Reading an antibody interface on a helix-turn-helix regulator

Let's begin with the surface our antibody covers: a helical face rich in leucines, bordered by arginines, with a short loop alongside. It belongs to a helix-turn-helix transcriptional regulator from Cystobacterineae, and our sequence may be just one domain of that protein.

Here is the target: MTARDMEATGRTLLAYLTEVRLARARELLNASDEAVSQVAHRVGYEDAATFTALFRRHHEQTPTAYRESSRGSAG

And here is the starting antibody Fv: VH: EVQLVESGGGLVQPGGSLRLSCAASGFTLSLYFMHWVRQAPGKGLEWVASIISLIRYTSYADSVKGRFTISADTSKNTAYLQMNSLRAEDTAVYYCARAQFSEDDSGDYTLYFAYWGQGTLVTVSS VL: DIQMTQSPSSLSASVGDRVTITCRASQSISNYLAWYQQKPGKAPKLLIYSASTLQSGVPSRFSGSRSGTDFTLTISSLQPEDFATYYCQQLDYLPLTFGQGTKVEIK

Structure prediction before any mutation:
């Protein structure tokens, strides 16, 4: 399989990697009070600002807002 | 600190096999786009194979398809290149490299290889 | 496969010279191109990514540009430590092909 065969889906490959990384980020945000910068590093982003912008683009909220909204006060 | 250390190179006869290792530290290898790149003596750089363990993706250069297998062991934070049916033209220094991937606000991406190991020499001769 | 035609194969230059190295892609690769420096016995070192973005820690005398499928690495004033072999690499399509290299030698 070449990158060209993946180019019709090549940007799909990198987009899929992003989705899987963000899914792991959501799990970490829900499971702990870890700093957003630490969550970013644990899912493959060295720059927390880049991670936050990407997370917000995909979820329409910041990682911090996501953590608060998804946890609620049930805990 | 990010470090990549290749090992497993050596002298082997044509038709033989070797397994190269790329031990990673300072990051979780399975989260990244990892590559093997080789350089024959006095020649240029040639991409060999890539793996993204997190999504079970692998790809190979046509010159090595069917003979080489890239893999990773997440518990050891190590990538491998199993090289079978070796030929004289496989003689090279083999580097592993980690790609940085990021996506900008427009959905465009950047991809580059800032982290490389020191290389391990494979010599295939009779 | 995307072929990266790098020119020249080698050049001789003096300290202080302006040096230009060119890569041409066999088809559009947008800005997905990197430049590397390699010294004998060492791994490649990233200089520029996304055609024109300078990697952290790389001196500003290095710059990259794109015009269509033509990409240029420029060293505005060559320094003694810049004598090396330079490679371009396209990063849009697998295989992630390299140019054949340009050896920059002291005159």
């Amino acid at each position: 399989m070449t990158a060209r065969d993946m180019e019709a889906t090549g940007r799909t490959l990198l987009a899929y990697l992003t989705e899987v990384r963000l899914a792991r980020a959501r799990e970490l945000l829900n499971a702990s009070d870890e700093a957003v910068s630490q969550v970013a590093h644990r899912v493959g982003y060295e720059d927390a600002a880049t991670f936050t912008a990407l997370f917000r683009r995909h979820h329409e909220q910041t990682p911090t807002a996501y953590r608060e909204s998804s946890r609620g006060s049930a805990g | 600190e990010v470090q990549l250390v290749e090992s497993g190179g050596g002298l082997v006869q044509p038709g033989g096999s070797l397994r190269l290792s790329c031990a990673a530290s300072g990051f979780t290898l399975s989260l990244y786009f990892m590559h093997w790149v080789r350089q024959a003596p006095g020649k240029g750089l040639e991409w060999v194979a890539s793996i993204i363990s997190l999504i079970r993706y692998t790809s190979y250069a046509d010159s090595v398809k069917g003979r080489f297998t890239i893999s990773a062991d997440t518990s050891k934070n190590t990538a491998y290149l199993q090289m079978n049916s070796l030929r004289a033209e496989d003689t090279a220094v083999y580097y592993c490299a980690r790609a940085q991937f990021s996506e900008d606000d427009s959905g465009d991406y950047t991809l580059y290889f800032a982290y490389w190991g020191q290389g391990t020499l494979v010599t295939v001769s009779s | 496969d995307i072929q990266m035609t790098q020119s020249p194969s080698s050049l001789s230059a003096s300290v202080g010279d302006r040096v230009t190295i060119t890569c041409r892609a066999s088809q559009s690769i947008s800005n997905y191109l990197a430049w590397y420096q390699q010294k004998p016995g060492k791994a490649p070192k990233l200089l520029i990514y996304s055609a024109s973005t300078l990697q952290s820690g790389v001196p500003s005398r290095f710059s990259g540009s794109r015009s269509g499928t033509d990409f240029t690495l420029t060293i505005s004033s060559l320094q003694p430590e810049d004598f090396a072999t330079y490679y371009c690499q396209q990063l849009d399509y697998l295989p992630l092909t390299f140019g054949q290299g340009t050896k920059v030698e002291i005159k």

Every structure and binding effect we discuss is a computational prediction, with no experimental measurement behind it. Heavy-chain residues carry the prefix H:, light-chain residues L:, and target residues none. Numbering runs sequentially along each chain, without a standard antibody scheme.

At the start, CDR-H2 lies along the target helix from Leu13 to Arg24, and CDR-H1 meets Arg21 and the turn at Val43 and Gly44. CDR-H3 reaches Leu14, Leu17 and Arg57, and joins the light chain around Arg11. We compare each variant with the best design so far, which we call the baseline.

Variant 1. The pair H:L54F and L:L94P is predicted to bind worse than the baseline. H:Leu54, in CDR-H2, packs against Val20 and Arg24, while L:Leu94, in CDR-L3, has no steady contact. The variant has no reliable placement on the target, so we can only suspect that the ring crowds the helix or that proline alters its loop.

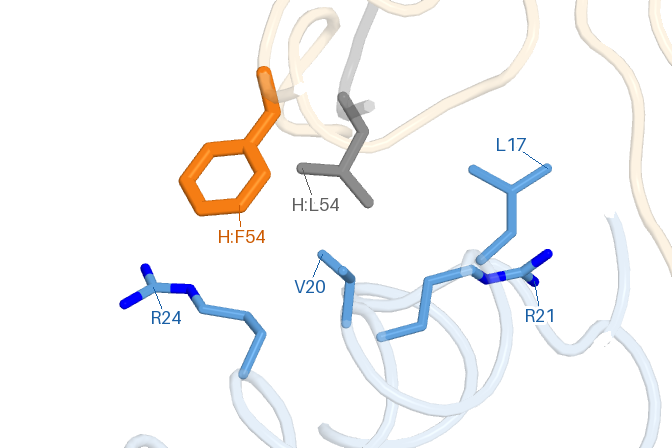
H:L54F near Leu17, Val20, Arg21 and Arg24, with the old side chain in gray, the new one in orange and target residues in blue. Here and below, any dashes link polar atoms that lie close in one sampled model; only those that persist from model to model count as bonds in the text.

Variant 2. H:L31E with H:Y57V gives a large loss in predicted affinity. H:Leu31, in CDR-H1, touches Val43 and hydrogen-bonds through its backbone to Arg21; H:Tyr57, in CDR-H2, covers Met6 and Leu13. No trustworthy pose emerges. Charging one nonpolar contact while shrinking another may be too costly.

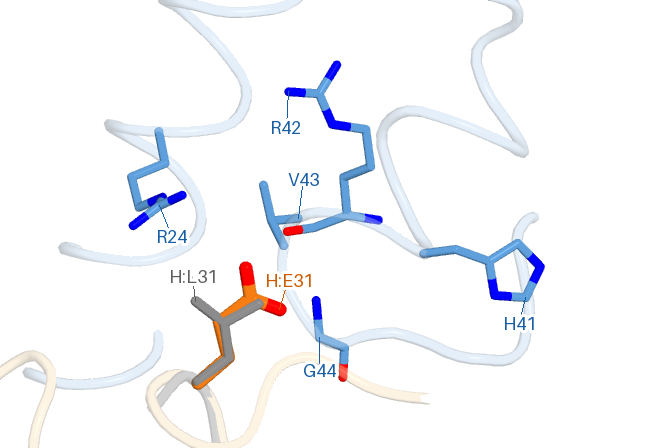
H:L31E near Arg24, Arg42, Val43 and Gly44, with the variant laid onto the earlier design's pose.

Variant 3. When H:D104S and L:Y32F are modeled, the complex is about as stable as before. In CDR-H3, a backbone hydrogen bond to Arg57 fades to a faint touch. In CDR-L1, phenylalanine packs on Arg11 where tyrosine made a hydrogen bond, and elsewhere H:Tyr57 leaves Met6. Neither hydrogen bond seems essential, and we keep the baseline.

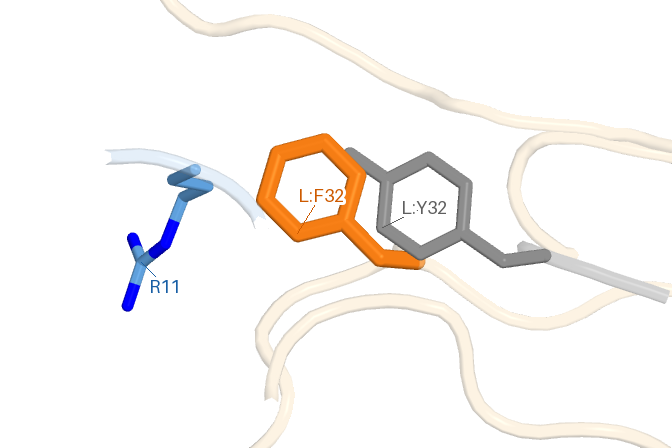
L:Y32F beside Arg11.

Variant 4. Here's the takeaway for H:I52L with H:D108S: predicted binding deteriorates. H:Ile52, in CDR-H2, rests on Leu13 and Leu17, and H:Asp108, in CDR-H3, forms a salt bridge with Arg11. Leucine branches differently and serine has no charge. Either could matter, but the new pose is too uncertain to tell.

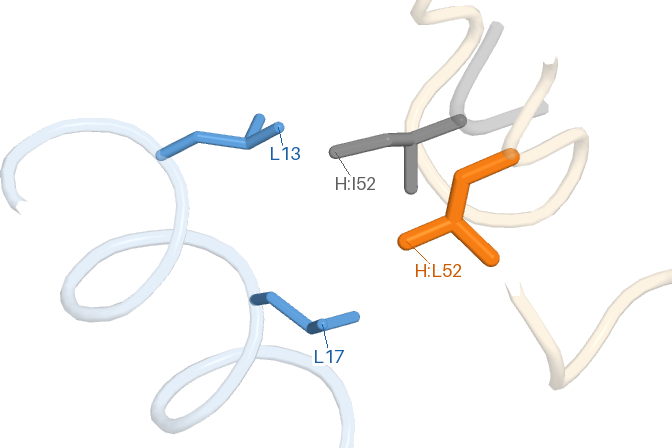
H:I52L beside Leu13 and Leu17.

Variant 5. The binder bearing H:Y109G and L:L94I performs like the baseline in the prediction. Removing the CDR-H3 tyrosine gives up packing on Arg11 and leaves Leu14 only grazed, but L:Ile94 now reaches Leu13. Elsewhere, contacts with Gly44 and Tyr45 appear as H:Ile52 leaves Leu13 and H:Tyr57 leaves Met6. Gains and losses may cancel, and the baseline stays.

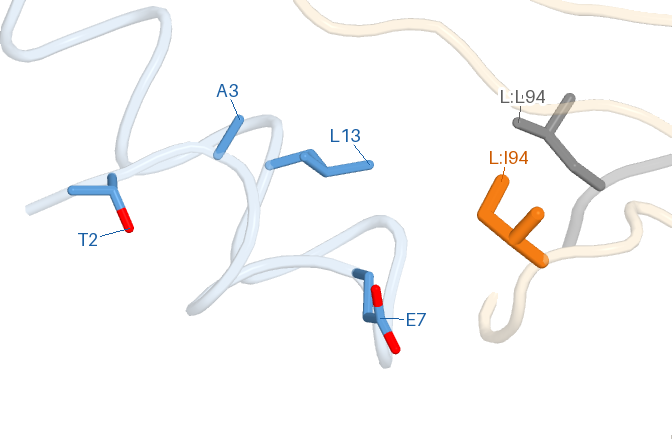
L:L94I with Thr2, Ala3, Glu7 and Leu13.

Variant 6. We compare H:Y32L plus H:D104E with the baseline, and its computed binding is worse. H:Tyr32, in CDR-H1, packs on Gly44 and hydrogen-bonds to its backbone, a bond that leucine's side chain cannot make. H:Asp104 holds Arg57 by a backbone bond. Since serine was tolerated there, the tyrosine is the likelier loss, though we have no dependable pose to check.

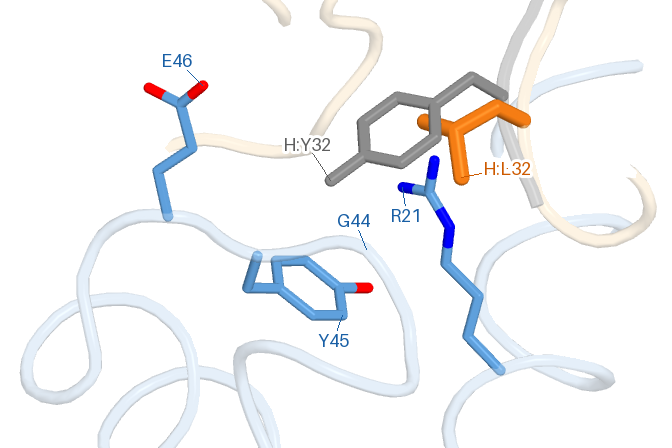
H:Y32L near Arg21, Gly44, Tyr45 and Glu46.

Variant 7. H:F101L with L:D92L brings essentially no change in predicted affinity. In CDR-H3, the smaller leucine keeps Leu14 but lets go of Leu17. In CDR-L3, the salt bridge to Arg11 gives way to packing on Glu7. H:Leu31 picks up Gly44, and H:Tyr57 loses Met6. That salt bridge looks dispensable, but neither mutation is kept.

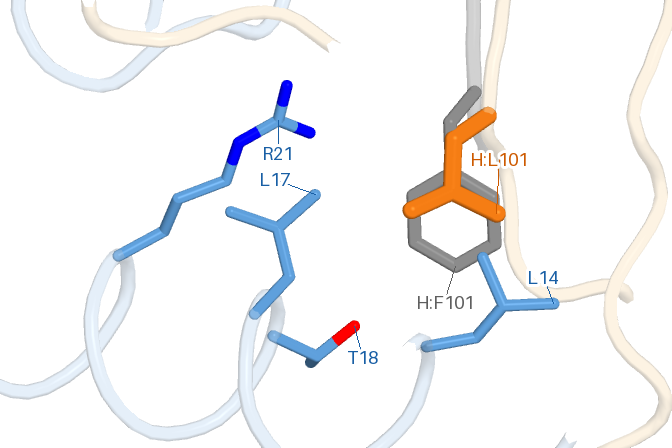
H:F101L with Leu14, Leu17, Thr18 and Arg21.

Variant 8. When H:I52M and H:Y109E are modeled, the complex is destabilized. The original side chains cover Leu13 and Leu17, and Arg11 and Leu14, respectively; their replacements yield no convincing pose. Glycine was tolerated at H:109, so losing the ring seems an incomplete explanation. A charge beside Leu14, or flexible methionine replacing a branched residue, may be responsible.

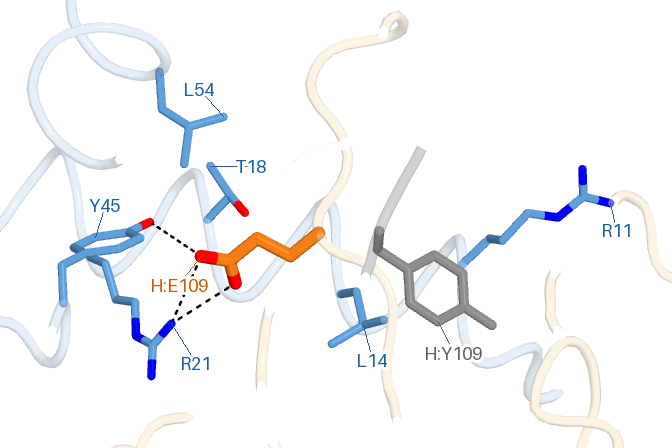
H:Y109E with Arg11, Leu14, Thr18, Tyr45 and Leu54.

Variant 9. For H:L31F with H:Y32D, the takeaway is that predicted binding weakens. H:Phe31 keeps the backbone bond to Arg21 but packs on Arg24 instead of Val43. H:Asp32 trades the Gly44 contacts for a salt bridge with Arg21, and contacts with Leu17, Met6 and Arg57 drop away elsewhere. Notice that a new salt bridge apparently fails to repay these losses.

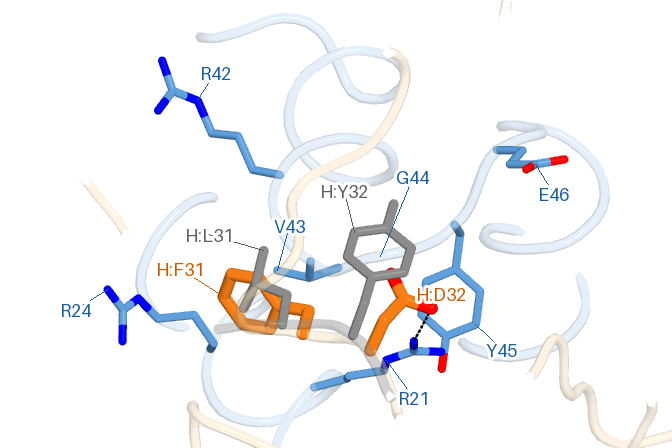
H:L31F and H:Y32D with Arg21, Arg24, Val43, Gly44 and neighboring target residues.

Variant 10. The binder bearing H:L31Q and H:R98H is predicted to underperform the baseline by a wide margin. Glutamine puts a polar group where leucine met Val43, and histidine, shorter and mostly neutral, is a poor substitute in the salt bridge from CDR-H3 to Glu46. With the docking unresolved, both remain plausible causes.

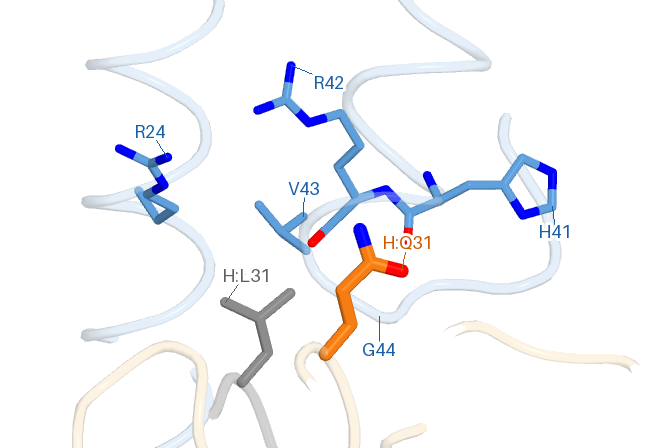
H:L31Q near Arg24, His41, Arg42, Val43 and Gly44.

Variant 11. Next we set H:Y57K with H:D105K against the baseline, and its modeled binding is far worse. H:Tyr57 covers Met6 and Leu13, while H:Asp105, in CDR-H3, makes a backbone bond to the target's Arg57. We get no credible pose. Lysine may suit neither a nonpolar patch nor the neighborhood of an arginine.

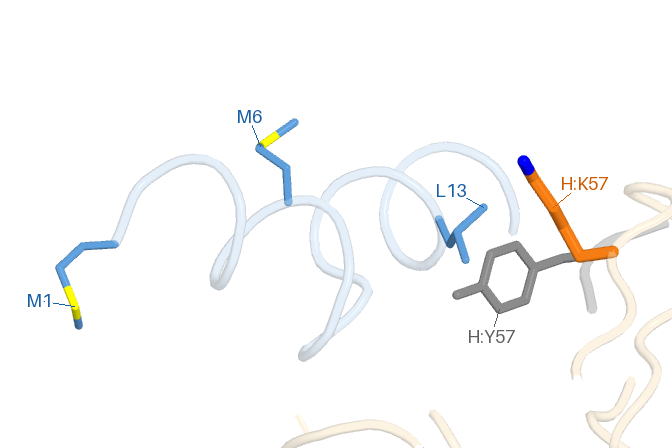
H:Y57K with Met1, Met6 and Leu13.

Variant 12. H:L31D with L:L94V shows a large loss in computed affinity, and its placement is uncertain. L:Leu94 has no steady contact to lose, so suspicion falls on the leucine touching Val43. Glutamate, glutamine and aspartate at H:31 all appear in much poorer variants. Despite the nearby arginines, this spot seems to prefer a nonpolar side chain, although none was tested alone.

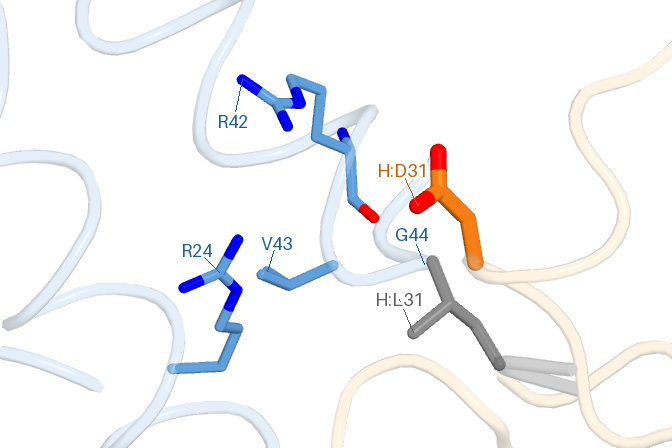
H:L31D near Arg24, Arg42, Val43 and Gly44.

Variant 13. When H:T28I and H:S102D are modeled, the complex is stabilized. In CDR-H1, isoleucine brushes His41 and Arg42, where threonine had no steady contact. In CDR-H3, aspartate gives up serine's faint touch on Thr50. H:Leu31 gains Gly44, and H:Tyr57 loses Met6. These small changes do not clearly explain the gain. Both mutations enter the baseline.

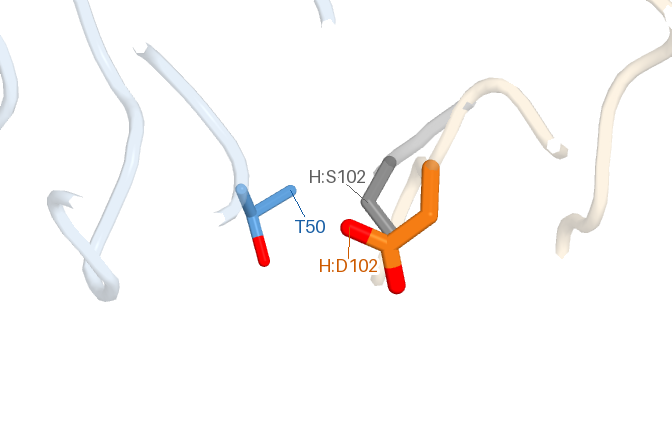
H:S102D near Thr50.

Variant 14. The takeaway for H:I55L with L:L94D is that predicted binding deteriorates sharply. H:Ile55, in CDR-H2, nestles among Tyr16, Leu17 and Val20, whereas L:Leu94 only skims Met6, Thr9 and Leu13. The variant cannot be placed with confidence. The helix may need isoleucine's particular shape, or the new charge may be unwelcome.

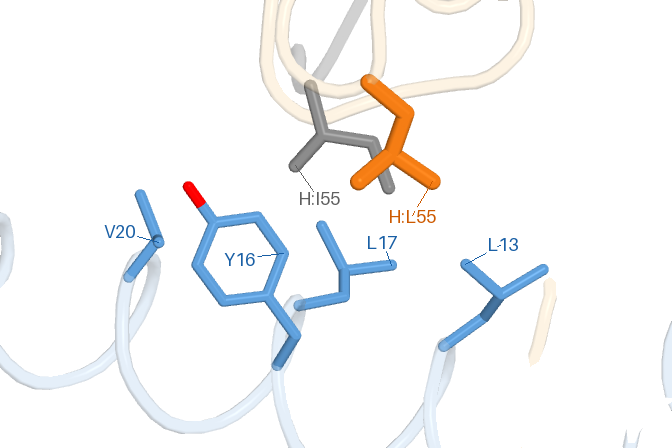
H:I55L among Leu13, Tyr16, Leu17 and Val20.

Variant 15. The binder bearing H:E103Y and L:L94D outperforms the baseline in the prediction. In CDR-H3, H:Glu103 had a salt bridge with Arg57, a hydrogen bond to His58 and packing on Leu54. Tyrosine keeps Leu54 and adds Leu14 and Thr18, while H:Asp104 also releases Arg57. L:Asp94 makes no steady contact. Covering nonpolar surface plausibly outweighs the lost polar bonds, and both mutations carry forward. The shared aspartate also points to H:I55L as the likelier problem in variant 14.

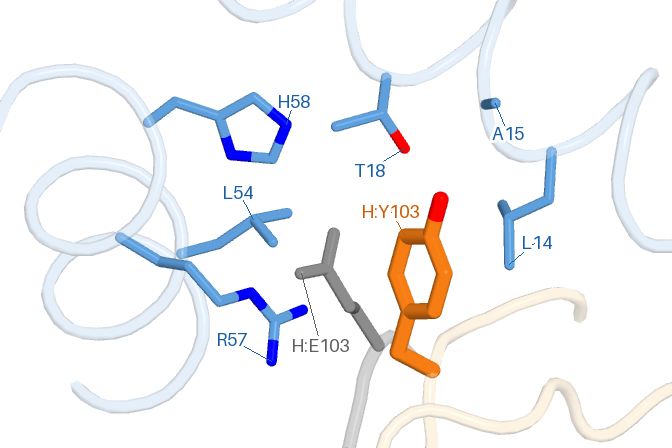
H:E103Y with Leu14, Thr18, Leu54, Arg57 and His58.

Variant 16. We compare H:Y32N plus H:L54P with the baseline, and its predicted binding is far worse. Asparagine loses the bond to Gly44 and only grazes that turn; proline packs on Leu17 and Val20, leaving Arg24. The binder shifts, bringing H:Phe27 and H:Ile28 onto Arg42 but pulling H:Phe33 and H:Ile52 off Leu13. Once again a variant lacking H:Tyr32 suffers, though proline may also strain CDR-H2.

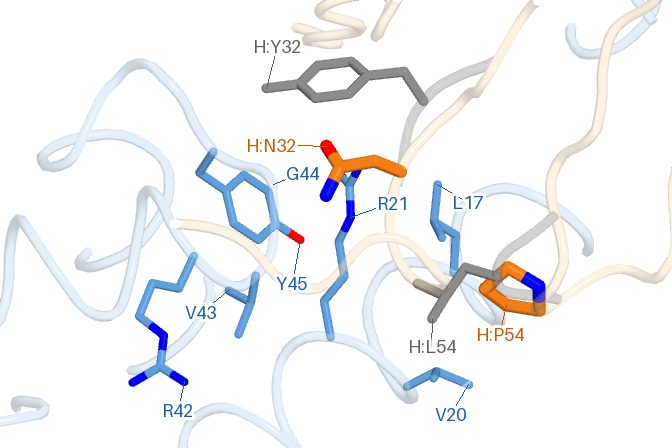
H:Y32N and H:L54P with Leu17, Val20, Arg21, Arg42, Val43 and Gly44.

Variant 17. H:R56G with H:F101H produces a large loss in predicted affinity. The CDR-H2 mutation merely exchanges a light touch on Arg4 for one on Ala3. H:Phe101, however, now spans Gly10, Leu13, Leu14 and Leu17, and histidine keeps only Leu14 while hydrogen-bonding to Thr18. Neighboring residues lose leucine contacts too, despite some new packing elsewhere. Since leucine was tolerated at H:101, polarity is a likely problem, though glycine could also loosen its loop.

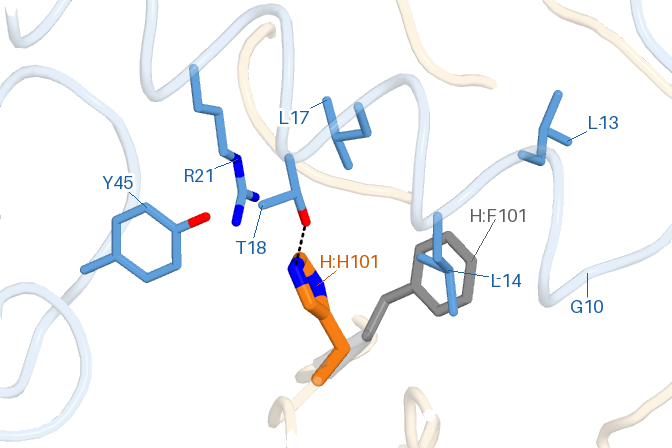
H:F101H with Gly10, Leu13, Leu14, Leu17 and Thr18.

Variant 18. When H:L54A and L:D92R are modeled, the complex is stabilized. L:Asp92 by now only brushes Gly10; arginine forms salt bridges with Asp5 and Glu7 and a backbone-to-backbone bond with Met6. Alanine gives up Arg24 and scarcely reaches Val20. The binder shifts, and H:Ile28 packs on Arg24 and Arg42, bonding to the latter's backbone. H:Leu31 leaves Gly44, H:Tyr32 loses its bond there, and H:Phe33 leaves Leu13. Charge pairing may drive the gain while alanine makes room, but we cannot separate them. Both are kept.

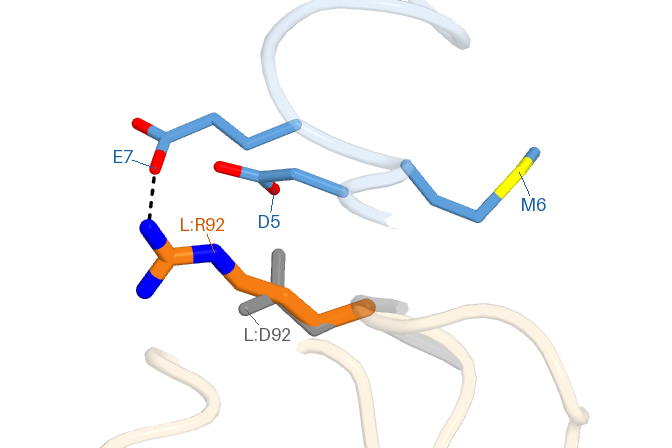
L:D92R with Asp5, Met6 and Glu7, with the old binder laid onto the new pose.

That gives us the best design overall, carrying H:T28I, H:L54A, H:S102D, H:E103Y, L:D92R and L:L94D. It has a confidently modeled interface and is predicted to bind far better than the start.

Here is its sequence: VH: EVQLVESGGGLVQPGGSLRLSCAASGFILSLYFMHWVRQAPGKGLEWVASIISAIRYTSYADSVKGRFTISADTSKNTAYLQMNSLRAEDTAVYYCARAQFDYDDSGDYTLYFAYWGQGTLVTVSS VL: DIQMTQSPSSLSASVGDRVTITCRASQSISNYLAWYQQKPGKAPKLLIYSASTLQSGVPSRFSGSRSGTDFTLTISSLQPEDFATYYCQQLRYDPLTFGQGTKVEIK

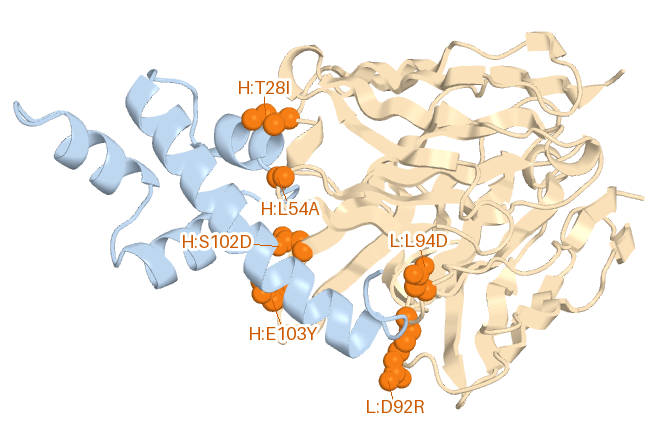
The final complex, with the target in pale blue, the binder in pale orange and the side chains that differ from the start as orange spheres.

So what does this target want? Remembering that the mutations came in pairs, the predictions favor nonpolar cover over Leu13, Leu14 and Leu17. That means isoleucines at H:52 and H:55, tyrosine at H:57, a hydrophobic residue at H:101, and tyrosine at H:103 reaching across to Leu54. Around Arg24, Arg42 and Val43 they favor aliphatic side chains at H:28 and H:31, together with H:Tyr32, which ends up packing on Gly44 and bonding to the backbone of His41. H:54 can be small.

Charge is favored at the edges, with L:Arg92 facing Asp5 and Glu7, and H:Asp108 facing Arg11. The predictions argue against polar residues at H:31 or H:101 and against replacing H:Tyr32 or H:Tyr57. They also counsel caution with even conservative swaps of those CDR-H2 isoleucines, and with giving up close packing just to gain a salt bridge.